# Varying a minibinder against a MerR family protein

The target is a probable transcriptional regulator of the MerR family from Alphaproteobacteria, and the sequence used here may be just one domain of it.

Target sequence: MDDDGEGKLLAISEMSDLFGVTLRTLRFYEEKGLINPVRKGARRFYTSRDVGRMRVILQAKKIGLTLVEIRRVIKLVEGGAPRRDQLLELKSICATQQDLLREQHALLQEQVAEVDSVVDSLEKLIAAS

Starting minibinder, 94 residues: GEEEDAEFAAAAREAVREVYLERRGAGLPPVPWTDEDITLIADDLIMTWYEEMDQSGEESDDDLPFDELVAKLKEFVAGQNLLALYKQFQRALQ

Co-folded model of the target and the binder:
């Protein structure tokens, strides 16, 4: 349950609208244990904790973290470790992703430079024809 | 429903396994993917698939019959760089 705030429960459609995600996305994160709605019959209701988790999931996915890393982040944020240890581990996770993204960016820049050269060469050939 | 979600997940795992087997058959360097690795890769690809659908803004009435949706999922998986994704998981698990 959330922090006992039944008046703060969101229906699945409200959750979908709030975050701009489909119902399939919400079911997927529930199946993976990342969010844990209250079931009332066939209906799902989301707690304030689920809302907070969804914000974390979307931010982590925005920077390209995998599901494994997203689970680590949620566990870390909700865990009881000393604040400094939490920040050091969060920094480690983000620094690893930073290195990956910088590597991918460098490779893409190399590819753009190659294509630029090809286009320039073709422009010269067209002009000489 | 939940049965279709499970079939979708199983189809993603099958598609990942097929890419792995084709890589071995093509003589590319082998990677020792376990069933757990395949599941992690497939789940991450499903997350990416759903995010792309969410960002596209398409409505549910544009949904294909389930069999066609599974076929599109398999094409999506086949087009991904699974070796790069696997290496990302290895770094995350270190």
């Amino acid at each position: 349950m959330d922090d006992d705030g039944e008046g703060k429960l969101l229906a699945i459609s409200e959750m979908s609208d709030l975050f701009g995600v489909t119902l399939r996305t919400l079911r997927f994160y529930e199946e993976k244990g990342l969010i844990n709605p209250v079931r009332k019959g066939a209906r799902r209701f989301y707690t304030s904790r689920d809302v907070g988790r969804m914000r974390v999931i979307l931010q982590a996915k925005k920077i390209g973290l995998t599901l494994v890393e997203i689970r680590r982040v949620i566990k870390l944020v909700e865990g009881g470790a000393p604040r400094r240890d939490q920040l050091l581990e969060l920094k480690s996770i983000c620094a690893t992703q930073q290195d990956l993204l910088r590597e991918q960016h460098a490779l893409l820049q190399e590819q753009v430079a190659e294509v630029d050269s090809v286009v320039d060469s073709l422009e010269k050939l067209i002009a000489a024809s | 429903g939940e049965e279709e979600d499970a079939e979708f997940a199983a189809a993603a795992r099958e598609a990942v396994r097929e890419v792995y087997l084709e890589r071995r058959g093509a003589g590319l360097p082998p990677v020792p993917w376990t069933d757990e690795d395949i599941t992690l890769i497939a789940d991450d690809l499903i997350m990416t698939w759903y995010e792309e659908m969410d960002q596209s803004g398409e409505e549910s009435d544009d949904d294909l019959p389930f069999d066609e949706l599974v076929a599109k999922l398999k094409e999506f998986v086949a087009g991904q760089n699974l070796l790069a994704l696997y290496k990302q998981f290895q770094r995350a698990l270190q």

The site is mostly helical. On the target, F28, Y29, L67 and I70 offer a hydrophobic surface, accompanied by the basic residues R24, R27, K32 and K61. Loops around target T22 and T66 expose backbone groups for hydrogen bonding. The starting binder meets this site mainly through helix 2, with further contacts from helices 1 and 4.

Every structure and binding effect described here is a computational prediction, not a measurement. Each step makes one or two substitutions in the parent sequence, meaning the best design so far, and is compared with it.

## Step 1: Y50W

In the Y50W variant, the interaction with the target is predicted to weaken. Binder Y50, on helix 2, rests against target R24, T25 and F28, whereas tryptophan meets only R24 and F28. Its larger double ring may fit this surface poorly, and Y50 stays.

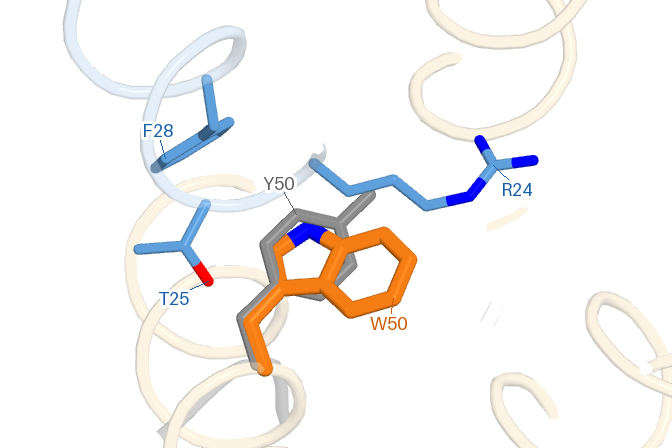
Y50W, with the old side chain in gray, the new one in orange and target R24, T25 and F28 in blue. Dashes in these pictures mark polar contacts in a single prediction; the text counts only contacts that most of the models share.

## Step 2: A92R

For A92R, the predicted change in binding is essentially none. On helix 4, A92 touches target E69 and hydrogen-bonds through its backbone to target R72. Arginine loses that bond but forms a salt bridge with target E69, bonds to Q97 and reaches T66 and L100. Meanwhile, binder Q88 lets go of target G64 and T66, so gains and losses may cancel. The substitution is not kept.

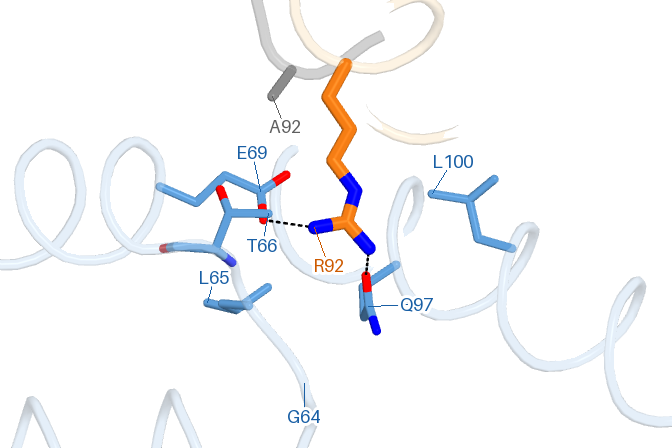
A92R with target T66, E69, Q97 and L100.

## Step 3: D43Y

With D43Y, the binder likely ranks below the parent sequence in predicted binding. D43, on helix 2, lies against target K32 and pairs with its charge. Tyrosine keeps the contact without the salt bridge. The cost may come from accommodating a bulky ring more than from losing the charge, and D43 remains.

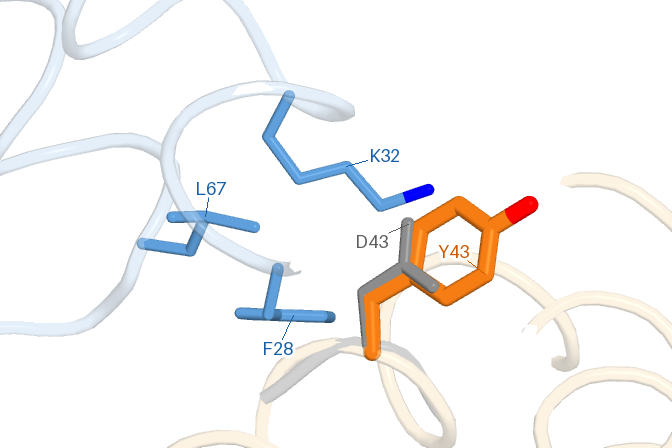
D43Y beside target F28, K32 and L67.

## Step 4: L40V/Y50F

In the L40V/Y50F variant, the modelled interaction is preserved. On helix 2, the shorter V40 only grazes target V68, which L40 contacts properly. F50 keeps all of tyrosine's partners, target R24, T25 and F28, suggesting that the hydroxyl contributes little. Neither substitution is carried forward.

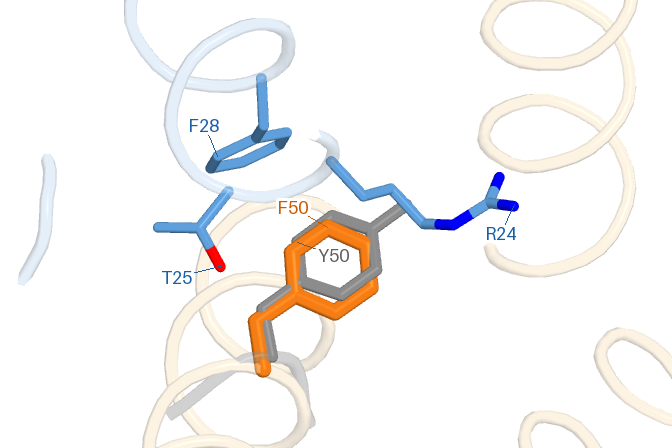
Y50F against target R24, T25 and F28.

## Step 5: D54G/D63P

The computed effect of D54G/D63P is a decrease in binding. D54, on helix 2, sits against target V21 and T22 and hydrogen-bonds to T25 and to both the backbone and side chain of T22. Glycine retains only a faint touch on T22. Binder loop position 63 has no lasting target contact as either residue. The lost bonds are the likelier cause, although both substitutions alter backbone flexibility and their effects are not separated. Both are dropped.

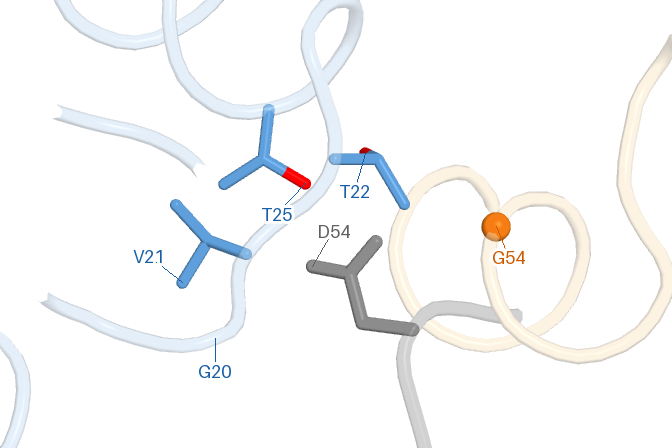
D54G near target G20, V21, T22 and T25.

## Step 6: M47V

With M47V, the binder is expected to rank alongside the parent sequence. M47 extends from helix 2 to target F28, Y29, K61, L67 and I70, and valine reaches all but I70. Binder D43 also gains contact with target F28, and binder D44 forms a salt bridge with target K61. A smaller hydrophobic residue seems adequate, perhaps helped by these neighbours, but M47 stays.

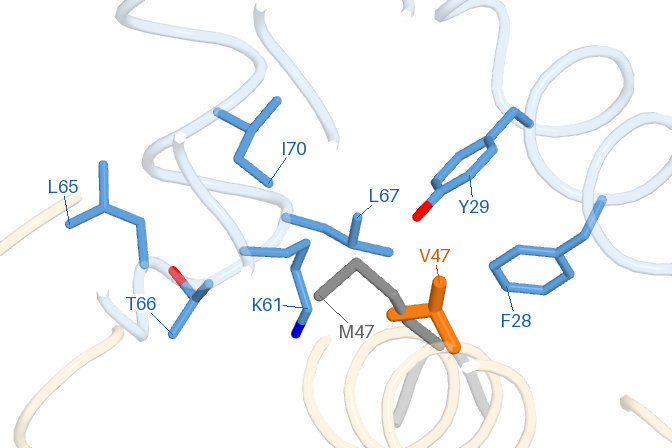
M47V among target F28, Y29, K61, L67 and I70.

## Step 7: F89I

In the F89I variant, the predicted interaction is greatly strengthened. F89, on helix 4, contacts target T66 and V68, while isoleucine contacts only T66. Binder L93 now takes up target V68, binder L40 leaves it, and binder Q88 gains a hydrogen bond to target E69.

Position 89's own contacts do not explain the gain. One reading is that removing the large ring lets helix 4 settle more favorably against the target. F89I enters the parent sequence.

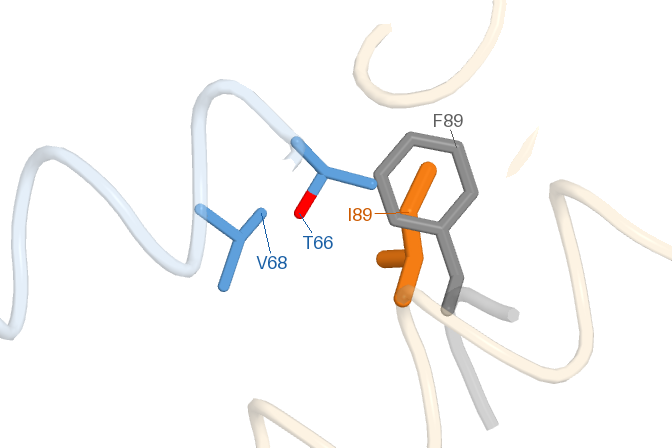
F89I with target T66 and V68.

## Step 8: D54H

For D54H, the predicted change is a decrease in binding. Histidine trades aspartate's hydrogen bonds with target T22 and T25 for a bond to the backbone of target G20. A new salt bridge between binder D61 and target R24 apparently fails to compensate. Together with step 5, this suggests that a compact carboxylate suits the hydrogen-bond donors here. D54 is retained.

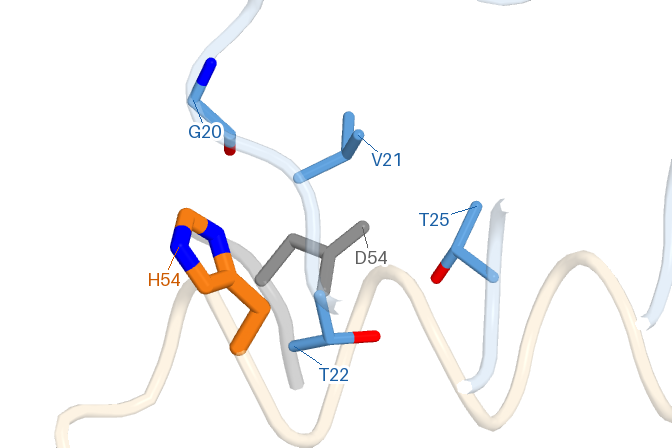
D54H near target G20, V21, T22 and T25.

## Step 9: E51H/L85I

With E51H/L85I, predicted binding is about level with the parent sequence. On helix 2, histidine leans on target K61 as glutamate does. On helix 4, L85 only brushes target T66, and isoleucine has no persistent contact. Neither side chain finds a new partner, which may explain the flat result, and neither is kept.

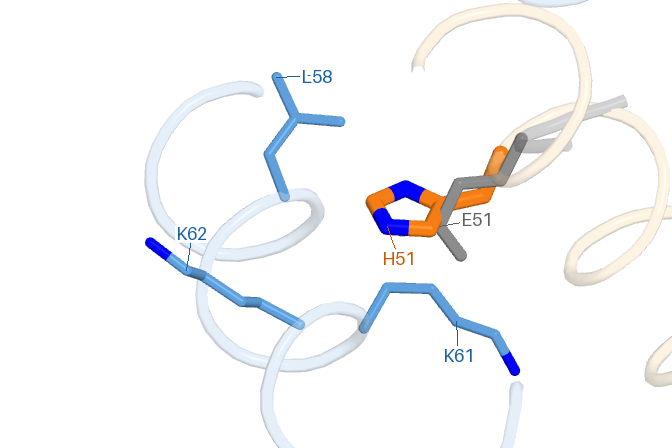
E51H beside target L58, K61 and K62.

## Step 10: E51F/D61S

In the E51F/D61S variant, the computed interaction is strengthened. Where E51 touches only target K61, phenylalanine spans L58, K61 and K62. Lysine has a long hydrocarbon stem beneath its charge, so this patch can plausibly cradle an aromatic ring.

In the binder loop, D61 has no stable target contact, but serine hydrogen-bonds to target T22 and, through its backbone, to R24. Neighbouring binder D62 gives up a salt bridge with target R24, settles against T22 and L23, and bonds to the L23 backbone. Either substitution or both could supply the gain, and both join the parent sequence.

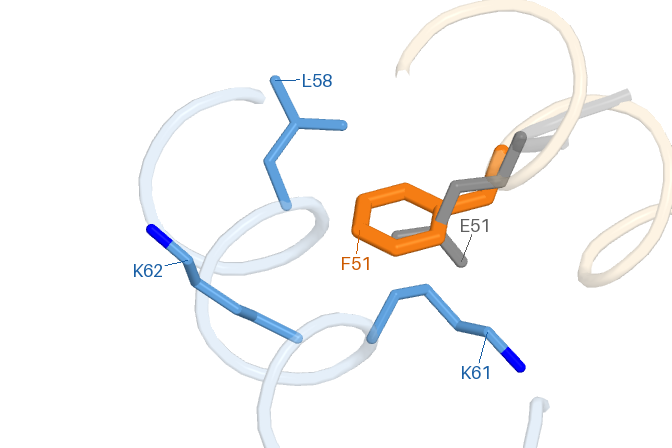
E51F beside target L58, K61 and K62.

## Step 11: I46F/F51E

The predicted effect of I46F/F51E is a large decrease in binding. Position 46, on helix 2, contacts target F28 with either side chain. Returning position 51 to glutamate gives up target L58 and K62, and binder S61 also loses its bonds to target T22 and R24. Undoing so many contacts from step 10 probably matters, but the bulkier F46 may share the blame. The parent sequence is unchanged.

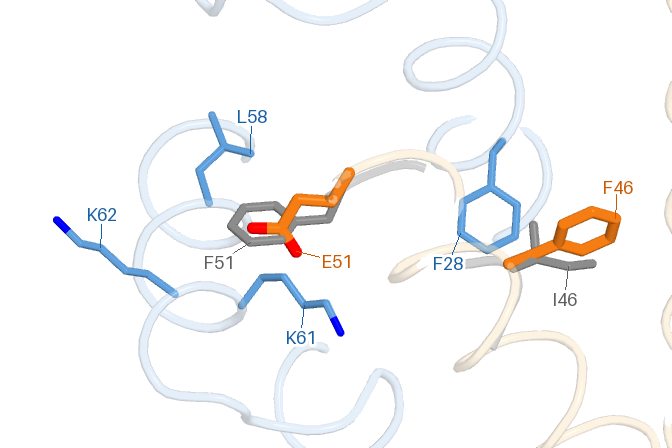
I46F/F51E with target F28, L58, K61 and K62.

## Step 12: T48Q/A84L

With T48Q/A84L, the binder likely ranks alongside the parent sequence in modelled binding. On helix 2, glutamine maintains threonine's hydrogen bond to target K61. On helix 4, L84 skims target L100 and Q104, where alanine has no regular contact. Binder Q88 loses its bonds to target E69 and Q97, and binder I89 leaves target T66. The contacts do not explain why these losses cost so little. The pair is set aside.

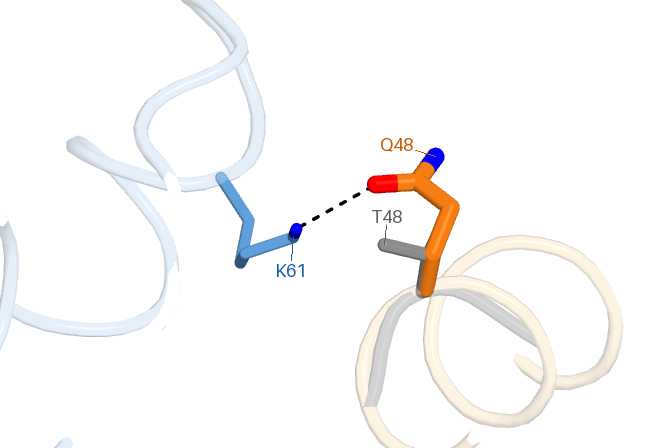
T48Q next to target K61.

## Step 13: S61W

In the S61W variant, the interaction is predicted to hold steady. Tryptophan lies against target T22 and R24 in place of serine's hydrogen bonds to them. Binder D62 shifts its packing from target L23 to R24, and binder Y50 loses target T25. The broad ring may repay what the loop loses in polar contacts, but S61 stays.

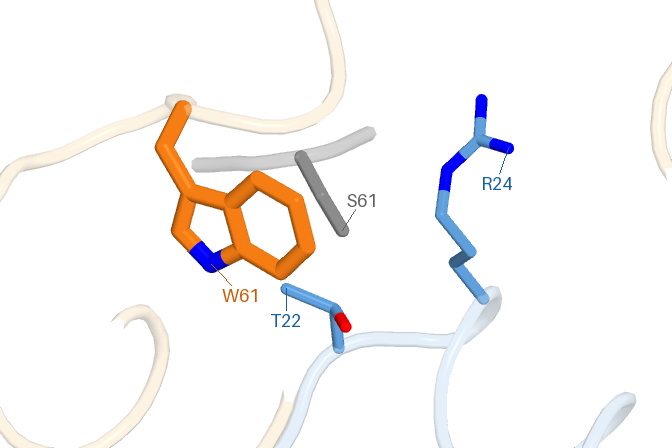
S61W with target T22 and R24.

## Step 14: D43A

For D43A, the computed change in binding is negligible. Alanine loses the salt bridge to target K32 and makes only glancing contact with F28, K32 and L67. This informs step 3: both variants remove the charge, yet only tyrosine is penalized, so bulk is the more plausible problem. D43A is not adopted.

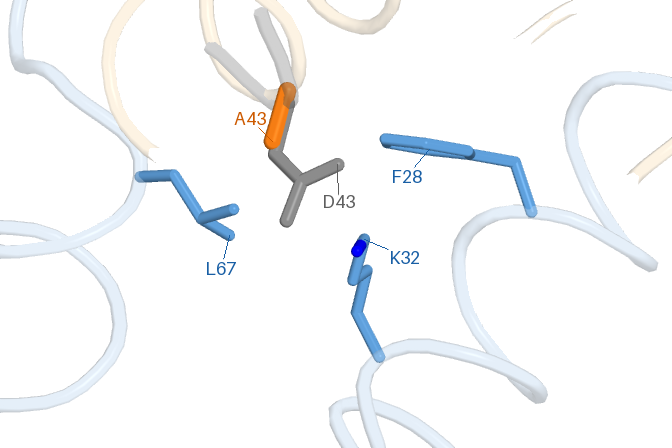
D43A beside target F28, K32 and L67.

## Step 15: D62R

With D62R, the binder is expected to rank below the parent sequence. Loop residue D62 rests on target T22 and L23 and bonds to the backbone of L23 and R24. Arginine keeps only the T22 contact, and binder S61 loses its hydrogen bonds too. A carboxylate can accept bonds from backbone amides, whereas arginine's side chain cannot and may also be repelled by target R24. D62 remains.

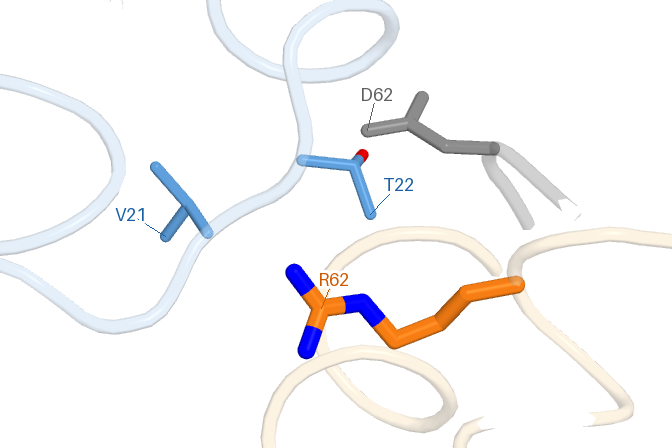
D62R near target V21 and T22, with the old binder overlaid on the new pose.

## Step 16: L28E/T48Q

In the L28E/T48Q variant, the modelled interaction is preserved. Binder position 28 lies in a loop and has no sustained target contact before or after, while Q48 again takes over threonine's bond to target K61. The interface appears little altered, and neither substitution is kept.

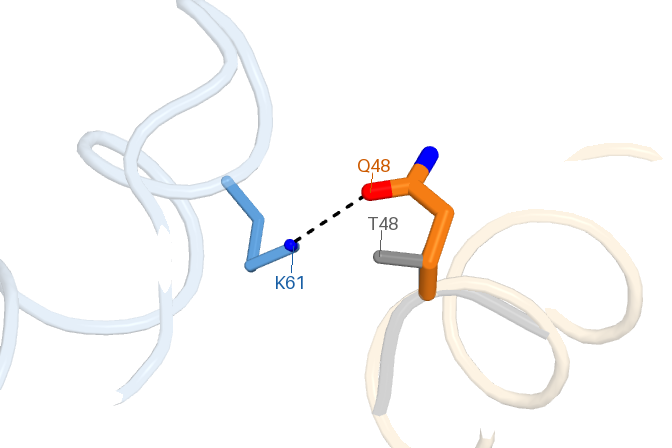
T48Q with target K61.

## Step 17: Q88K

For Q88K, the prediction is no appreciable change in binding. On helix 4, lysine keeps glutamine's contact with target T66 and its bonds to Q97 and the G64 backbone. It replaces the hydrogen bond to target E69 with a salt bridge and reaches L100, while binder I89 loses target T66. The two long polar side chains seem to do much the same job, and Q88 stays.

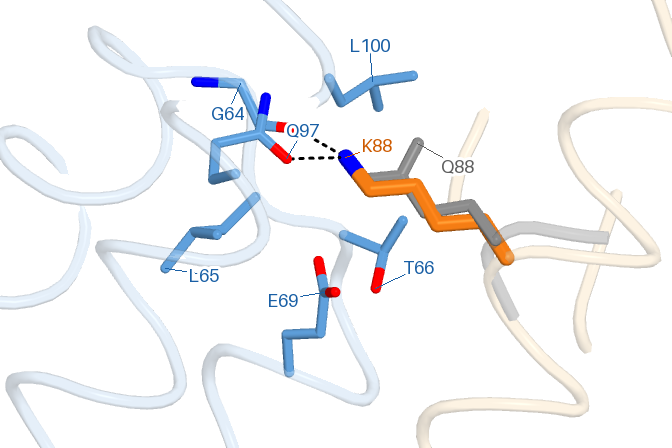
Q88K among target G64, T66, E69, Q97 and L100.

## Step 18: Y50L

With Y50L, the binder likely matches the parent sequence in predicted binding. Leucine holds target R24 and F28 but not T25. Tryptophan loses the same contact in step 1 and fares worse, which points to its size or shape as the cause, though the parent sequences differ. Y50 is retained.

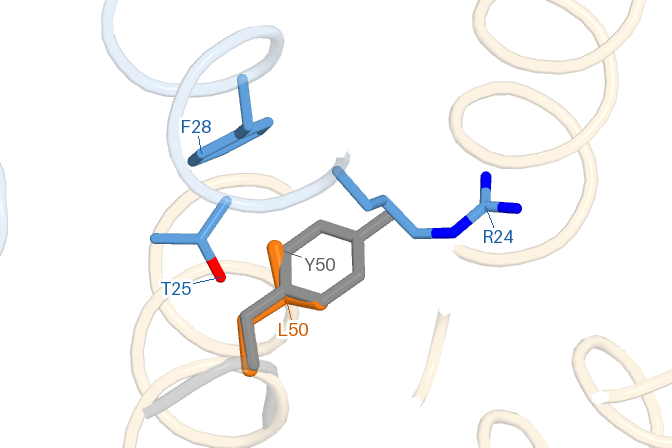
Y50L against target R24, T25 and F28.

## Step 19: T48Q

In the T48Q variant, the computed interaction is again preserved. Glutamine hydrogen-bonds to target K61 just as threonine does, in agreement with steps 12 and 16. The flexible lysine can probably adapt to either length of partner. T48 stays.

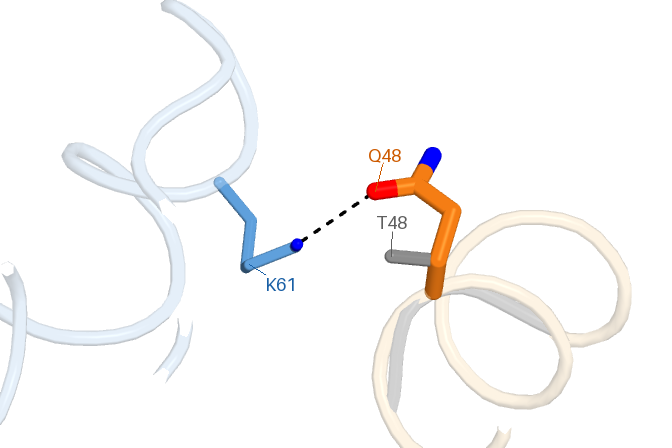
T48Q alongside target K61.

## What this target wants from a binder

The best design overall comes from step 10 and carries E51F/D61S/F89I. Its predicted binding is far better than that of the start, and its interface is modelled with confidence.

Final sequence: GEEEDAEFAAAAREAVREVYLERRGAGLPPVPWTDEDITLIADDLIMTWYFEMDQSGEESSDDLPFDELVAKLKEFVAGQNLLALYKQIQRALQ

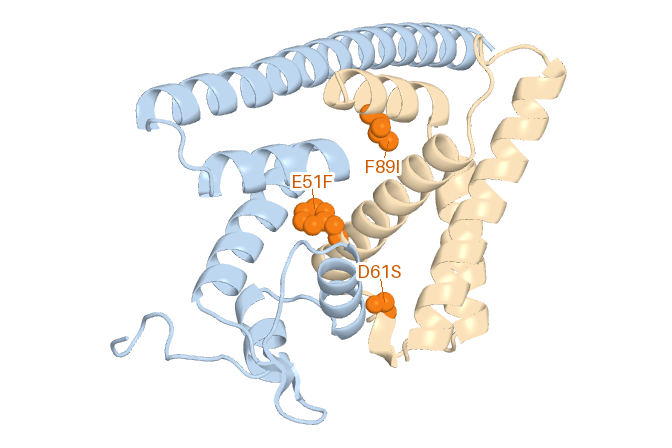
The final complex, with the target in pale blue, the binder in pale orange and side chains that differ from the start as orange spheres.

The predictions favor a hydrophobic face on binder helix 2, with I46, M47 and Y50 gathered around target F28. Valine is tolerated at position 47, as are phenylalanine and leucine at 50. At 51, phenylalanine against target L58, K61 and K62 appears preferable to glutamate, although that exchange is never tested alone. On helix 4, isoleucine in place of phenylalanine at 89 gives the clearest single gain, and a long polar residue, glutamine or lysine, suits 88.

Around target T22 to T25, the predictions favor short hydrogen-bond acceptors, binder D54 and D62, with either serine or tryptophan at binder position 61. Salt bridges seem less decisive, since removing one at binder position 43 or adding one at 88 or 92 can leave predicted binding unchanged.

The choices the predictions disfavor in the binder are tyrosine at 43, tryptophan at 50, histidine at 54 and arginine at 62, along with the pairs D54G/D63P and, most strongly, I46F/F51E.